# Designing a minibinder against 5-formyltetrahydrofolate cyclo-ligase

The target is 5-formyltetrahydrofolate cyclo-ligase, an enzyme of folate metabolism. The site combines a helical face with nearby strands and loops. All structures and binding outcomes here come from computation, not experiment.

Target sequence: MSVPTPPPEPFPPITGDKAELRRRLRVLRRERVPARDRAADAESIALLALEVAHEAGVGRGGWVAAYESTPTEPPTEALVAALQGRGVRVLLPVTLPDWDLDWREAGSDVPLGRDAVGRAAVVFVPAHAVDGAGTRIGQGKGCYDRALARTDGVRVAVVHPWEVAREALPHEEHDLPVDAVITAATGLRRLPSWRTRPARA

Starting binder, 74 residues: MDARELIEELRRLLRRVRGMSPKERPKALREVLRIRVEWWDEFGGSPNYKEFAELYRELKIALDPGWAFADDEQ

Co-folded model of the target and the binder:
């Protein structure tokens, strides 16, 4: 019968500081993203986002925050469309000159303010990597660290399959962990902070 | 399609997953996720929910046994 191939290649050795790790992860994206079927990835990510929204109790008229993926990020365009097709309202970030985030609703250019992310029951977060504790490696400007402090929503990182670290990533004491990670190849994984979130009454 | 038909579709997928190549697993995951979405849309109050949930959990484990973060409790 078919023999399972090994899991995707291991996460690169965690040596050096965060900036060097980001550089190495960007190199891996340039090498690996062209081989991916982006349409299939987009569909998988959209379906996983619907699962998260459902588990978080988000229905018609509810809010999530997402983002518009770059060409080397896991694709999020179908995620935004799928949520909107279910009547869910989607916030998209607007990067400000001080590297904080304002927000607009998808389909509008009207800024809603830095605190608008507080509406979101789920926040999909870009990352270069995530580990088992929910530590993420971001772009290095702190945009999402500031924004996540303004919301009680479920924090969900979206990464490529090879961007899940088995060993601990470098982290700061004040970093908010993500509650879950999704990849197109392996699905949704709930992380330890998911279990400690307050139940809704 | 009715709730029992979706459950049977999950059972058929579960039988196939053991012979499935790693390349085919993401497609199978999409099939499972589409079925889960249809279930929530059409059959969320079904008395068959427990059976559906158990099959979904088994499929999730079978499609991704290698995750370092596997949550045995959930």
């Amino acid at each position: 019968m078919s023999v399972p191939t090994p899991p995707p290649e291991p996460f690169p050795p965690i040596t050096g500081d965060k900036a060097e790790l980001r550089r190495r992860l960007r190199v891996l994206r340039r090498e690996r993203v062209p081989a991916r079927d982006r349409a299939a990835d987009a569909e998988s990510i959209a379906l996983l986002a619907l699962e998260v929204a459902h588990e978080a109790g988000v229905g018609r008229g509810g809010w999530v925050a997402a983002y518009e993926s770059t060409p080397t990020e896991p694709p999020t365009e179908a995620l935004v469309a799928a949520l909107q097709g279910r009547g869910v309202r989607v916030l998209l970030p607007v990067t400000l000159p001080d590297w904080d985030l304002d927000w607009r609703e998808a389909g509008s250019d009207v800024p809603l303010g830095r605190d608008a992310v507080g509406r979101a029951a789920v926040v999909f977060v870009p990352a270069h990597a995530v580990d088992g504790a929910g530590t993420r490696i971001g772009q290095g400007k702190g945009c999402y660290d500031r924004a996540l402090a303004r919301t009680d929503g479920v924090r969900v990182a979206v990464v490529h399959p090879w961007e899940v670290a088995r060993e601990a990533l470098p982290h700061e004491e004040h970093d908010l962990p993500v509650d879950a990670v999704i990849t197109a190849a392996t699905g949704l994984r709930r992380l330890p902070s998911w279990r400690t979130r307050p139940a809704r009454a | 399609m009715d709730a029992r038909e979706l459950i049977e579709e999950l059972r058929r997928l579960l039988r196939r997953v053991r012979g499935m190549s790693p390349k085919e697993r993401p497609k199978a995951l999409r099939e499972v996720l589409r079925i889960r979405v249809e279930w929530w849309d059409e059959f969320g109050g079904s008395p068959n929910y427990k059976e559906f949930a158990e099959l979904y959990r088994e499929l999730k484990i079978a499609l991704d046994p290698g995750w370092a973060f596997a949550d045995d409790e959930q």

The binder's second helix lies along the target's helical face, while its C-terminal tail reaches the strands and loops. Each round changes the baseline, the best binder so far.

## The second helix and the tail

Round 1 makes Leu33Phe + Trp67Ala. Leu33 rests on target Leu47 and Leu48, and Trp67 on target Val164, Val181 and Arg189. The predicted affinity trails the baseline's by far. No reliable pose emerges, so neither change can be singled out.

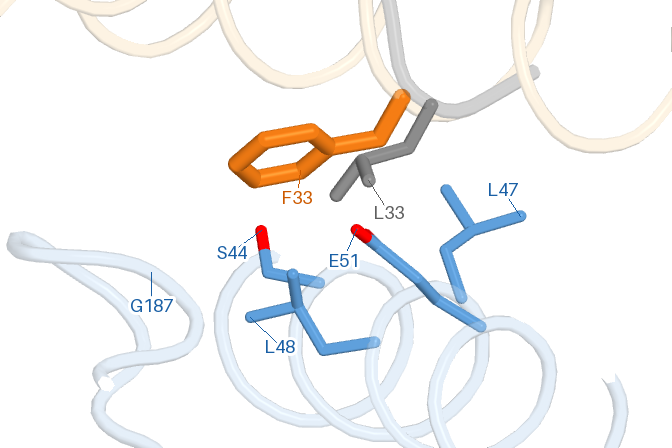
Leu33Phe near target Leu47 and Leu48, with the old side chain gray, the new one orange and target residues blue. Throughout, dashed lines are the polar contacts of just the one model drawn; a bond that most other predictions lack is treated as absent in the text.

Round 2 tries Arg34Glu + Glu73Lys. Arg34 forms a salt bridge with target Glu43 and leans on Leu47, while Glu73 has no lasting partner. The pair is predicted to make the binder much worse. Its placement is uncertain, but swapping a salt bridge for two neighboring acids plausibly causes repulsion.

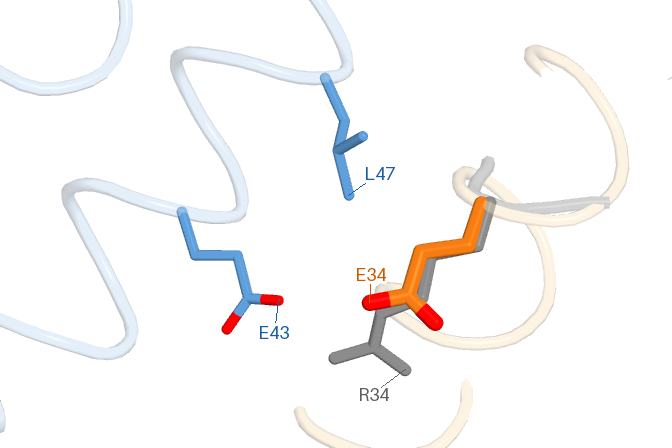
Arg34Glu with target Glu43 and Leu47.

Round 3 combines Leu33Phe + Ala70Asn, replacing the leucine on target Leu47 and Leu48 and an alanine without steady contact. Versus the baseline, modelled binding is far weaker. With no dependable pose, the cause stays open.

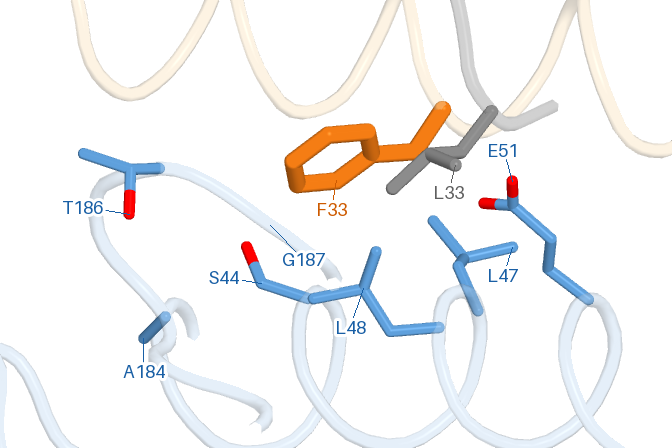
Leu33Phe near target Ser44, Leu47 and Leu48.

Round 4 makes Trp67Ala + Phe69Glu + Ala70Asn. Trp67 covers target Val164, Val181 and Arg189, Phe69 meets target Asp131, Gly132, Val164 and Leu191, and Ala70 is free. Predicted binding stays about as tight. In a shifted pose, Ala67 retains target Arg189, Glu69 disengages and Asn70 grazes target Arg190. The lost packing costs surprisingly little, suggesting an adaptable tail.

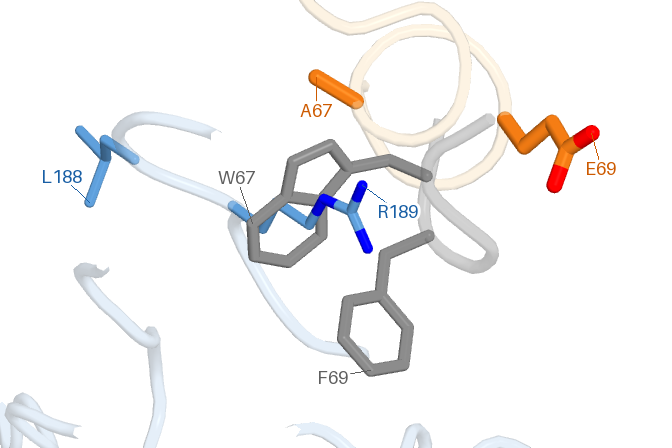
Trp67Ala + Phe69Glu near target Leu188 and Arg189, with the old binder laid onto the new pose.

Round 5 tests Leu29Asn + Ala70Asn. Leu29 brushes the target loop from Ala184 to Gly187, and Ala70 has no regular partner. The computed affinity falls below the baseline's. The binder shifts and its Asp71 pairs with target Arg190, but neither asparagine finds a steady contact. Losing the leucine's light touch without compensation may matter.

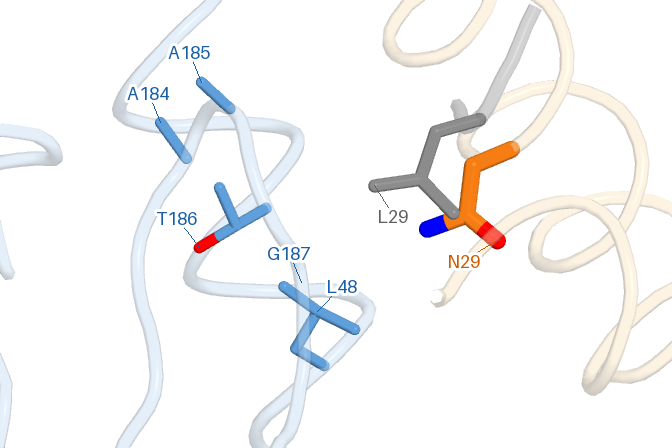
Leu29Asn beside the target loop from Ala184 to Gly187.

Round 6 pairs Leu33Phe + Phe69Glu, altering the contact with target Leu47 and Leu48 and the ring beside target Val164 and Leu191. The binder is expected to bind much worse, and no trustworthy pose shows why.

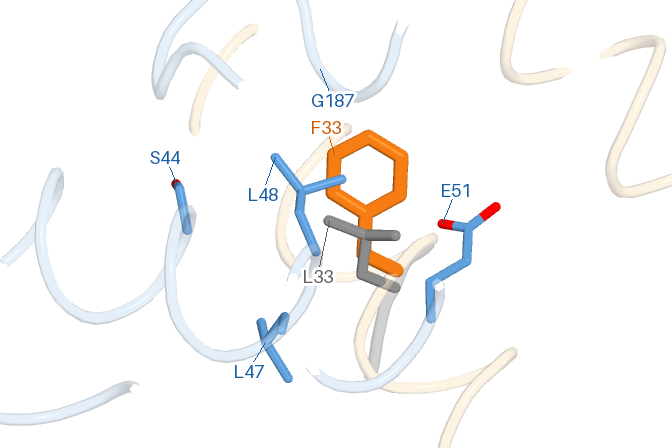
Leu33Phe with target Leu47, Leu48 and Gly187.

Round 7 makes Arg30Ala + Glu73Gln. Arg30 lies across target Ala40, Glu43, Ser44 and Leu47, hydrogen bonding to Ser44, whereas Glu73 is unengaged. Versus the baseline, predicted binding drops steeply. The pose is unresolved, though alanine presumably lacks the reach and polar tip this surface calls for.

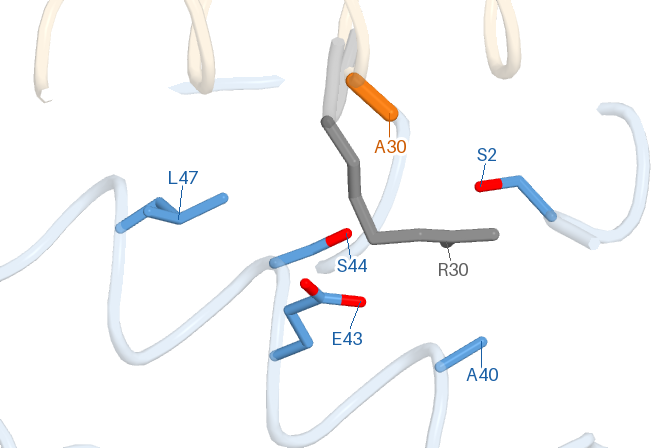
Arg30Ala with target Ala40, Glu43, Ser44 and Leu47.

## Around the target's Leu48, Glu51 and His54

Round 8 tries Leu33Phe + Trp40Leu. Leu33 sits on target Leu47 and Leu48, and Trp40 on target His54. The pair leaves the binder much tighter in the prediction and becomes the baseline.

As the pose shifts, Phe33 adds target Ser44 and Gly187 to the two leucines, and Leu40 touches target Glu51 as well as His54. Binder Asp41 gains a hydrogen bond to that histidine, while binder Arg30 loses its bond to target Ser44. Every earlier Phe33 variant, each retaining Trp40, fares poorly, so the smaller leucine may let the helix settle where the ring fits.

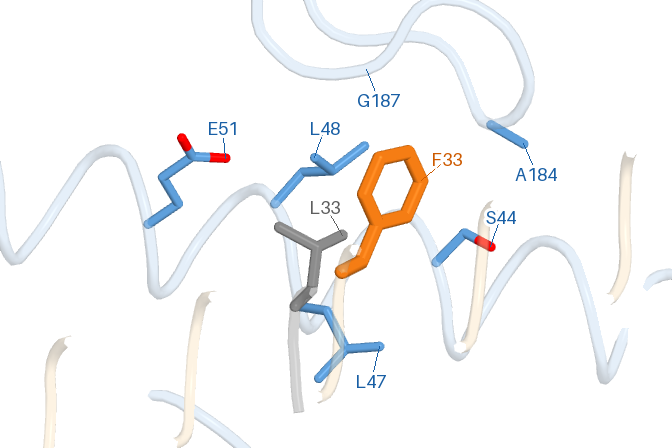
Leu33Phe among target Ser44, Leu47, Leu48 and Gly187.

Round 9 makes Arg18Val + Tyr56Phe. Arg18 touches target Met1, and Tyr56, on the third helix, packs and hydrogen bonds with target Glu51. The predicted affinity is far below the baseline's. Val18 loses contact and Phe56 only skims Glu51. The missing hydroxyl is a likely cause, although it is not tested alone.

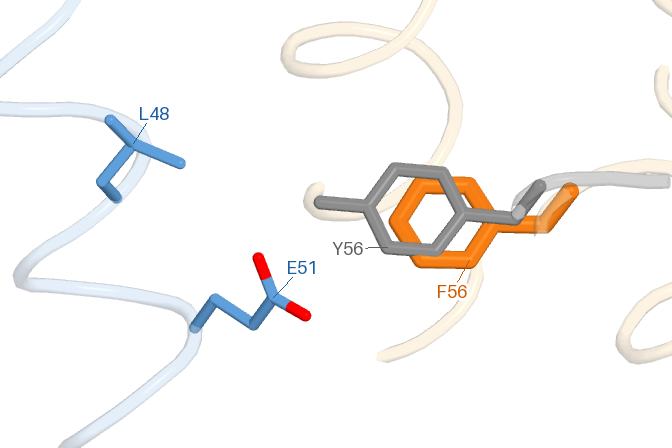
Tyr56Phe with target Leu48 and Glu51.

Round 10 tests Phe33Leu + Glu58Leu. Phe33 spans target Ser44, Leu47, Leu48 and Gly187, while Glu58 holds nothing on the target. The modelled binder becomes much worse. Leu33 reaches only the two leucines, Leu58 stays free, and the pose moves, breaking binder Asp41's bond to target His54. The ring's broader coverage seems useful alongside Leu40, though Glu58Leu may share the blame.

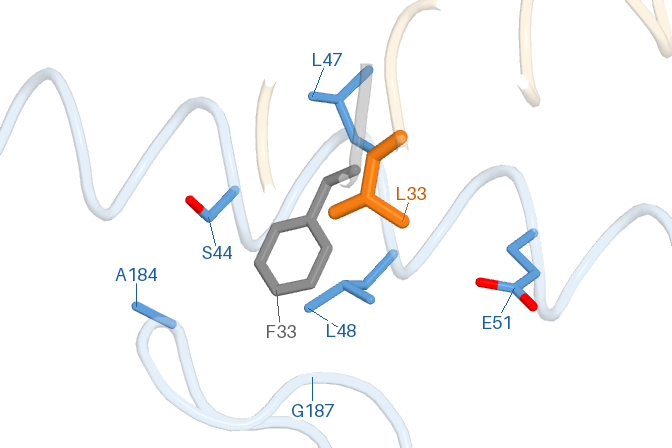
Phe33Leu among target Ser44, Leu47, Leu48 and Gly187.

## The target's C-terminal strand and helical face

Round 11 combines Lys60Ala + Phe69Leu. Lys60 hydrogen bonds to the backbone of target Leu188, and Phe69 lies against target Gly132, Val164 and Leu191. Versus the baseline, computed binding is far poorer. Ala60 lets go, Leu69 just reaches target Arg166, and the shifted binder loses Arg34's salt bridge to target Glu43. Lys60 may help hold the whole pose in register.

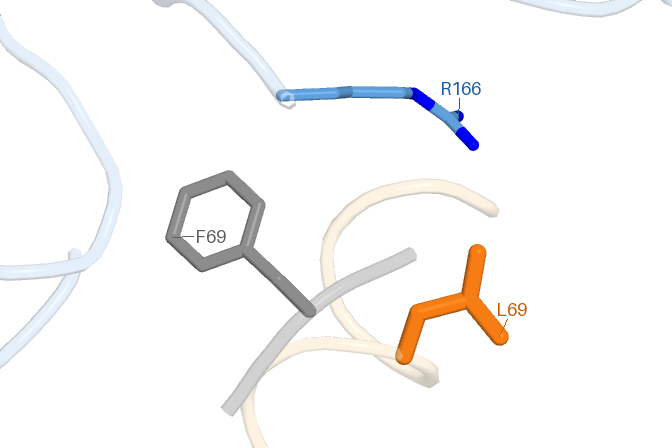
Phe69Leu near target Arg166, with the old binder laid onto the new pose.

Round 12 makes Ala70Asn + Asp72Val. Ala70 lacks a steady partner, and Asp72 forms a salt bridge with target Arg189. Binding is predicted to tighten, and both changes enter the baseline. Asn70 grazes target Arg190, while Val72 makes a backbone-to-backbone hydrogen bond with it and packs against target Arg190, Leu191, Pro192 and Arg195. Valine favors extended backbones, which may help the tail lie along this strand.

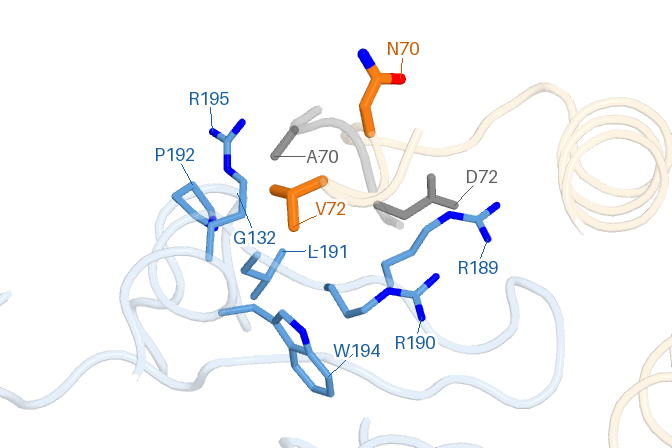
Asp72Val + Ala70Asn with target Arg189, Arg190, Leu191, Pro192 and Arg195.

Round 13 tries Arg25Trp + Leu40Tyr. Arg25 brushes target Thr5, and Leu40 nestles against target Glu51 and His54. The expected affinity trails the baseline's badly. No convincing pose forms, but tyrosine may bring back the bulk of the original Trp40.

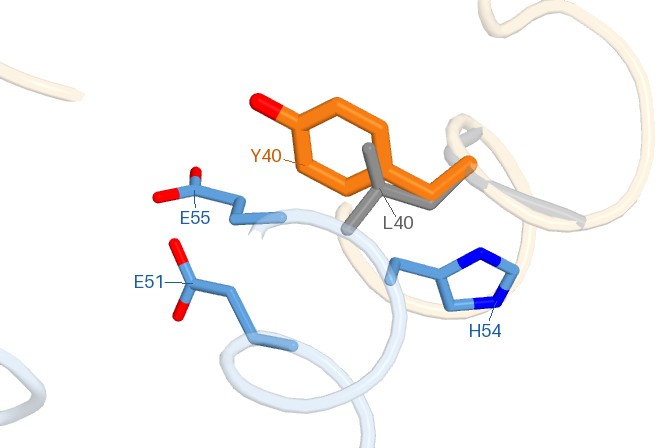
Leu40Tyr near target Glu51, His54 and Glu55, with the variant laid onto the earlier pose.

Round 14 pairs Lys60Ile + Gly66Ser. Lys60 bonds to the backbone of target Leu188, close to the like charges of Arg189 and Arg190, while Gly66 has no stable contact. The prediction is a much worse binder, with no clear placement. Like alanine, isoleucine cannot supply the side-chain hydrogen bond, and serine may also restrict the tail.

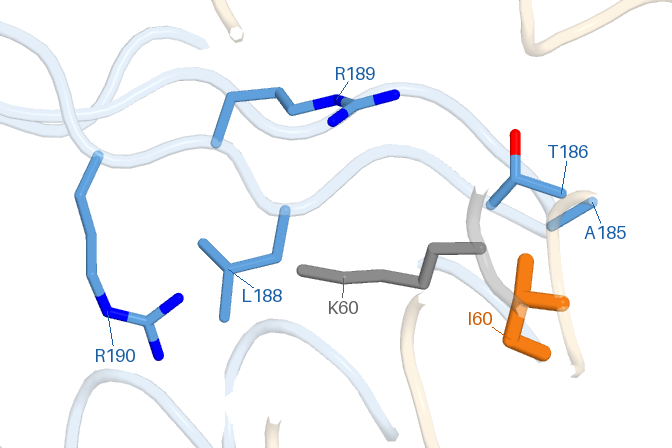
Lys60Ile near target Leu188, Arg189 and Arg190.

Round 15 makes Arg25Leu + Tyr56Arg. Arg25 lightly touches target Thr5, and Tyr56 packs and hydrogen bonds with target Glu51. Versus the baseline, modelled binding is far weaker, and the pose is undetermined. Arginine could pair with glutamate, but tyrosine's rigid ring and hydroxyl together may suit this spot better.

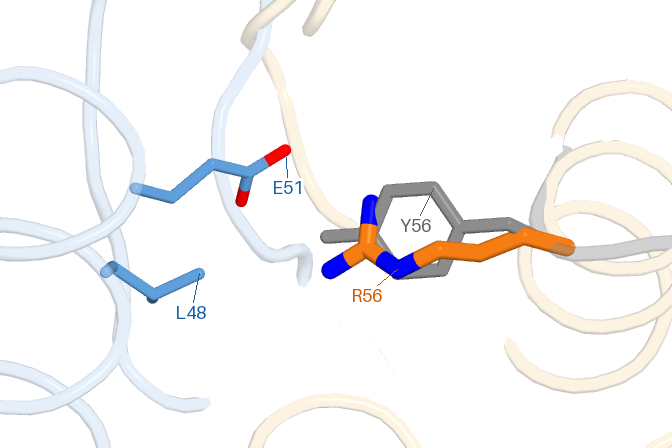
Tyr56Arg near target Leu48 and Glu51, with the variant laid onto the earlier pose.

## The target's loops and His54

Round 16 tests Leu29Asn + Trp67Ala + Asn70Leu. Leu29 rests on target Ala185, Trp67 lies on target Thr186 and Arg189, and Asn70 skims target Arg190. The binder is predicted to hold more tightly, and all three changes carry forward.

In a shifted pose, Asn29 hydrogen bonds to the backbone of target Ala185. Ala67 touches target Thr186 and bonds through its backbone to Arg189, Leu70 packs on target Val164 and Arg189, and binder Arg30 gains a salt bridge to target Glu43. Leu70 may take over packing from the tryptophan. Asn29 finds no partner in round 5, so its value probably depends on the pose.

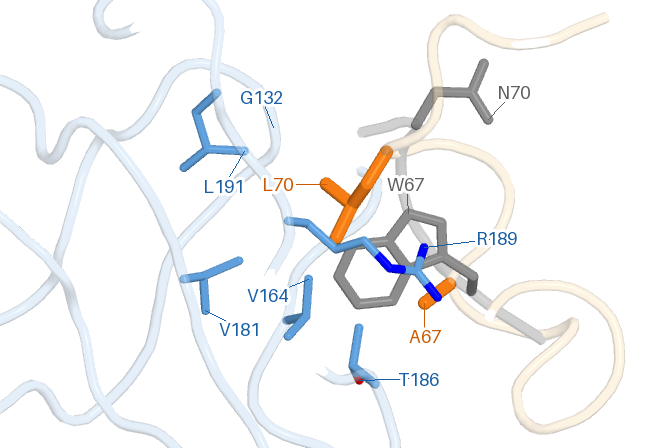
Trp67Ala + Asn70Leu near target Val164, Thr186 and Arg189.

Round 17 makes Arg30Lys + Leu40Met. Arg30 touches target Ala40 and forms a salt bridge with Glu43. Leu40 packs on target Glu51 and His54, with a backbone bond to the latter. The computed affinity falls far short of the baseline's, with no reliable pose. Charge and hydrophobicity are preserved, so side-chain shape may matter at either position.

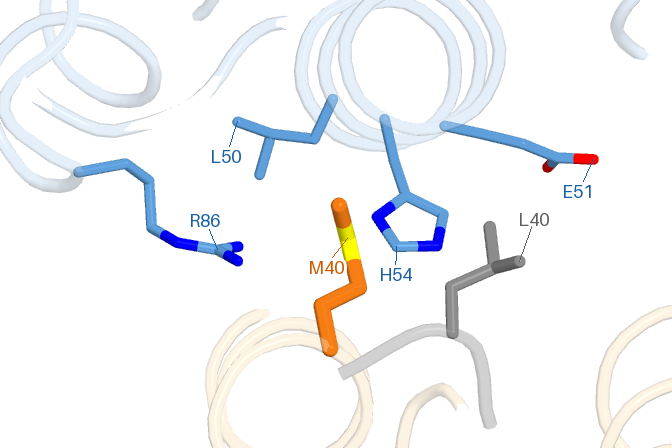
Leu40Met with target Leu50, Glu51, His54 and Arg86.

Round 18 tries Leu40Ser + Phe69Asp. Leu40 sits against target Glu51 and His54, and Phe69 against target Val164, Ala165 and Arg166. The binder is predicted to bind much worse and cannot be placed with confidence. Both changes remove hydrophobic surface, but since round 4 tolerates an acid at position 69, Leu40Ser is the likelier cause.

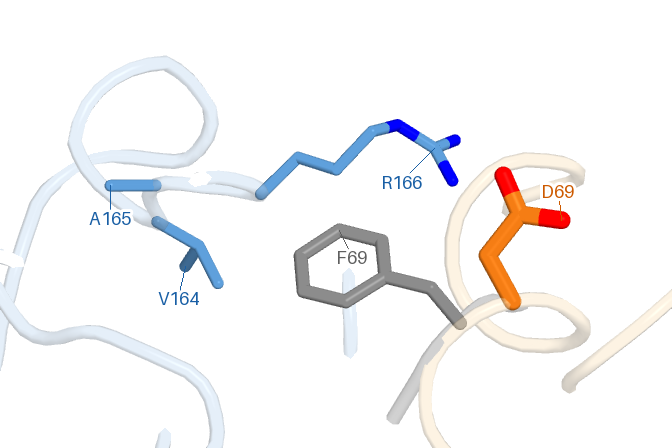
Phe69Asp near target Val164, Ala165 and Arg166, with the variant laid onto the earlier pose.

## What the target wants

The best design comes from round 16 and carries Leu29Asn + Leu33Phe + Trp40Leu + Trp67Ala + Ala70Leu + Asp72Val. Its interface is confidently modelled, and its predicted binding far exceeds the starting binder's.

Final sequence: MDARELIEELRRLLRRVRGMSPKERPKANREVFRIRVEWLDEFGGSPNYKEFAELYRELKIALDPGAAFLDVEQ

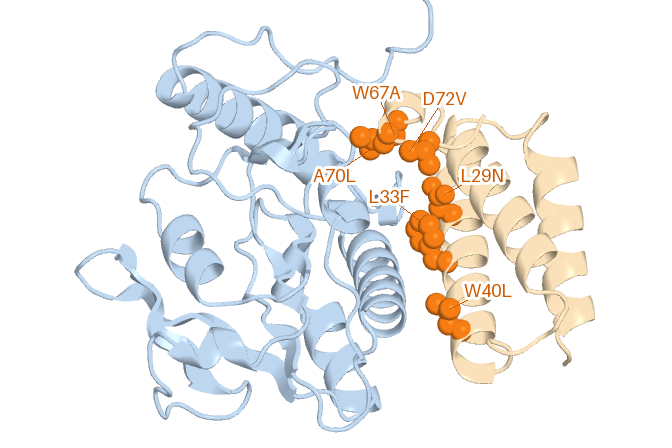
The whole final complex, with the target pale blue, the binder pale orange and side chains that differ from the start as orange spheres.

On the helical face, the predictions favor binder Phe33 over target Leu47 and Leu48, together with a medium-sized Leu40 against target His54. Polar partners surround this core: binder Arg30 and Arg34 for target Glu43, binder Arg36 and Tyr56 for target Glu51, and binder Asp41 for target Arg86.

Along the strand and loops, they favor hydrogen bonds from binder Asn29 and Lys60 to the target backbone, a small Ala67, and hydrophobic Phe69 and Leu70 near target Val164. Val72 arrives with a predicted gain, though its contacts do not persist in the final model.

The predictions argue against an acid facing target Glu43, replacing binder Arg30, Tyr56 or Lys60, and exchanging Leu40 for an aromatic, a methionine or a small polar residue. Because every round bundles changes, these preferences are best supported as combinations.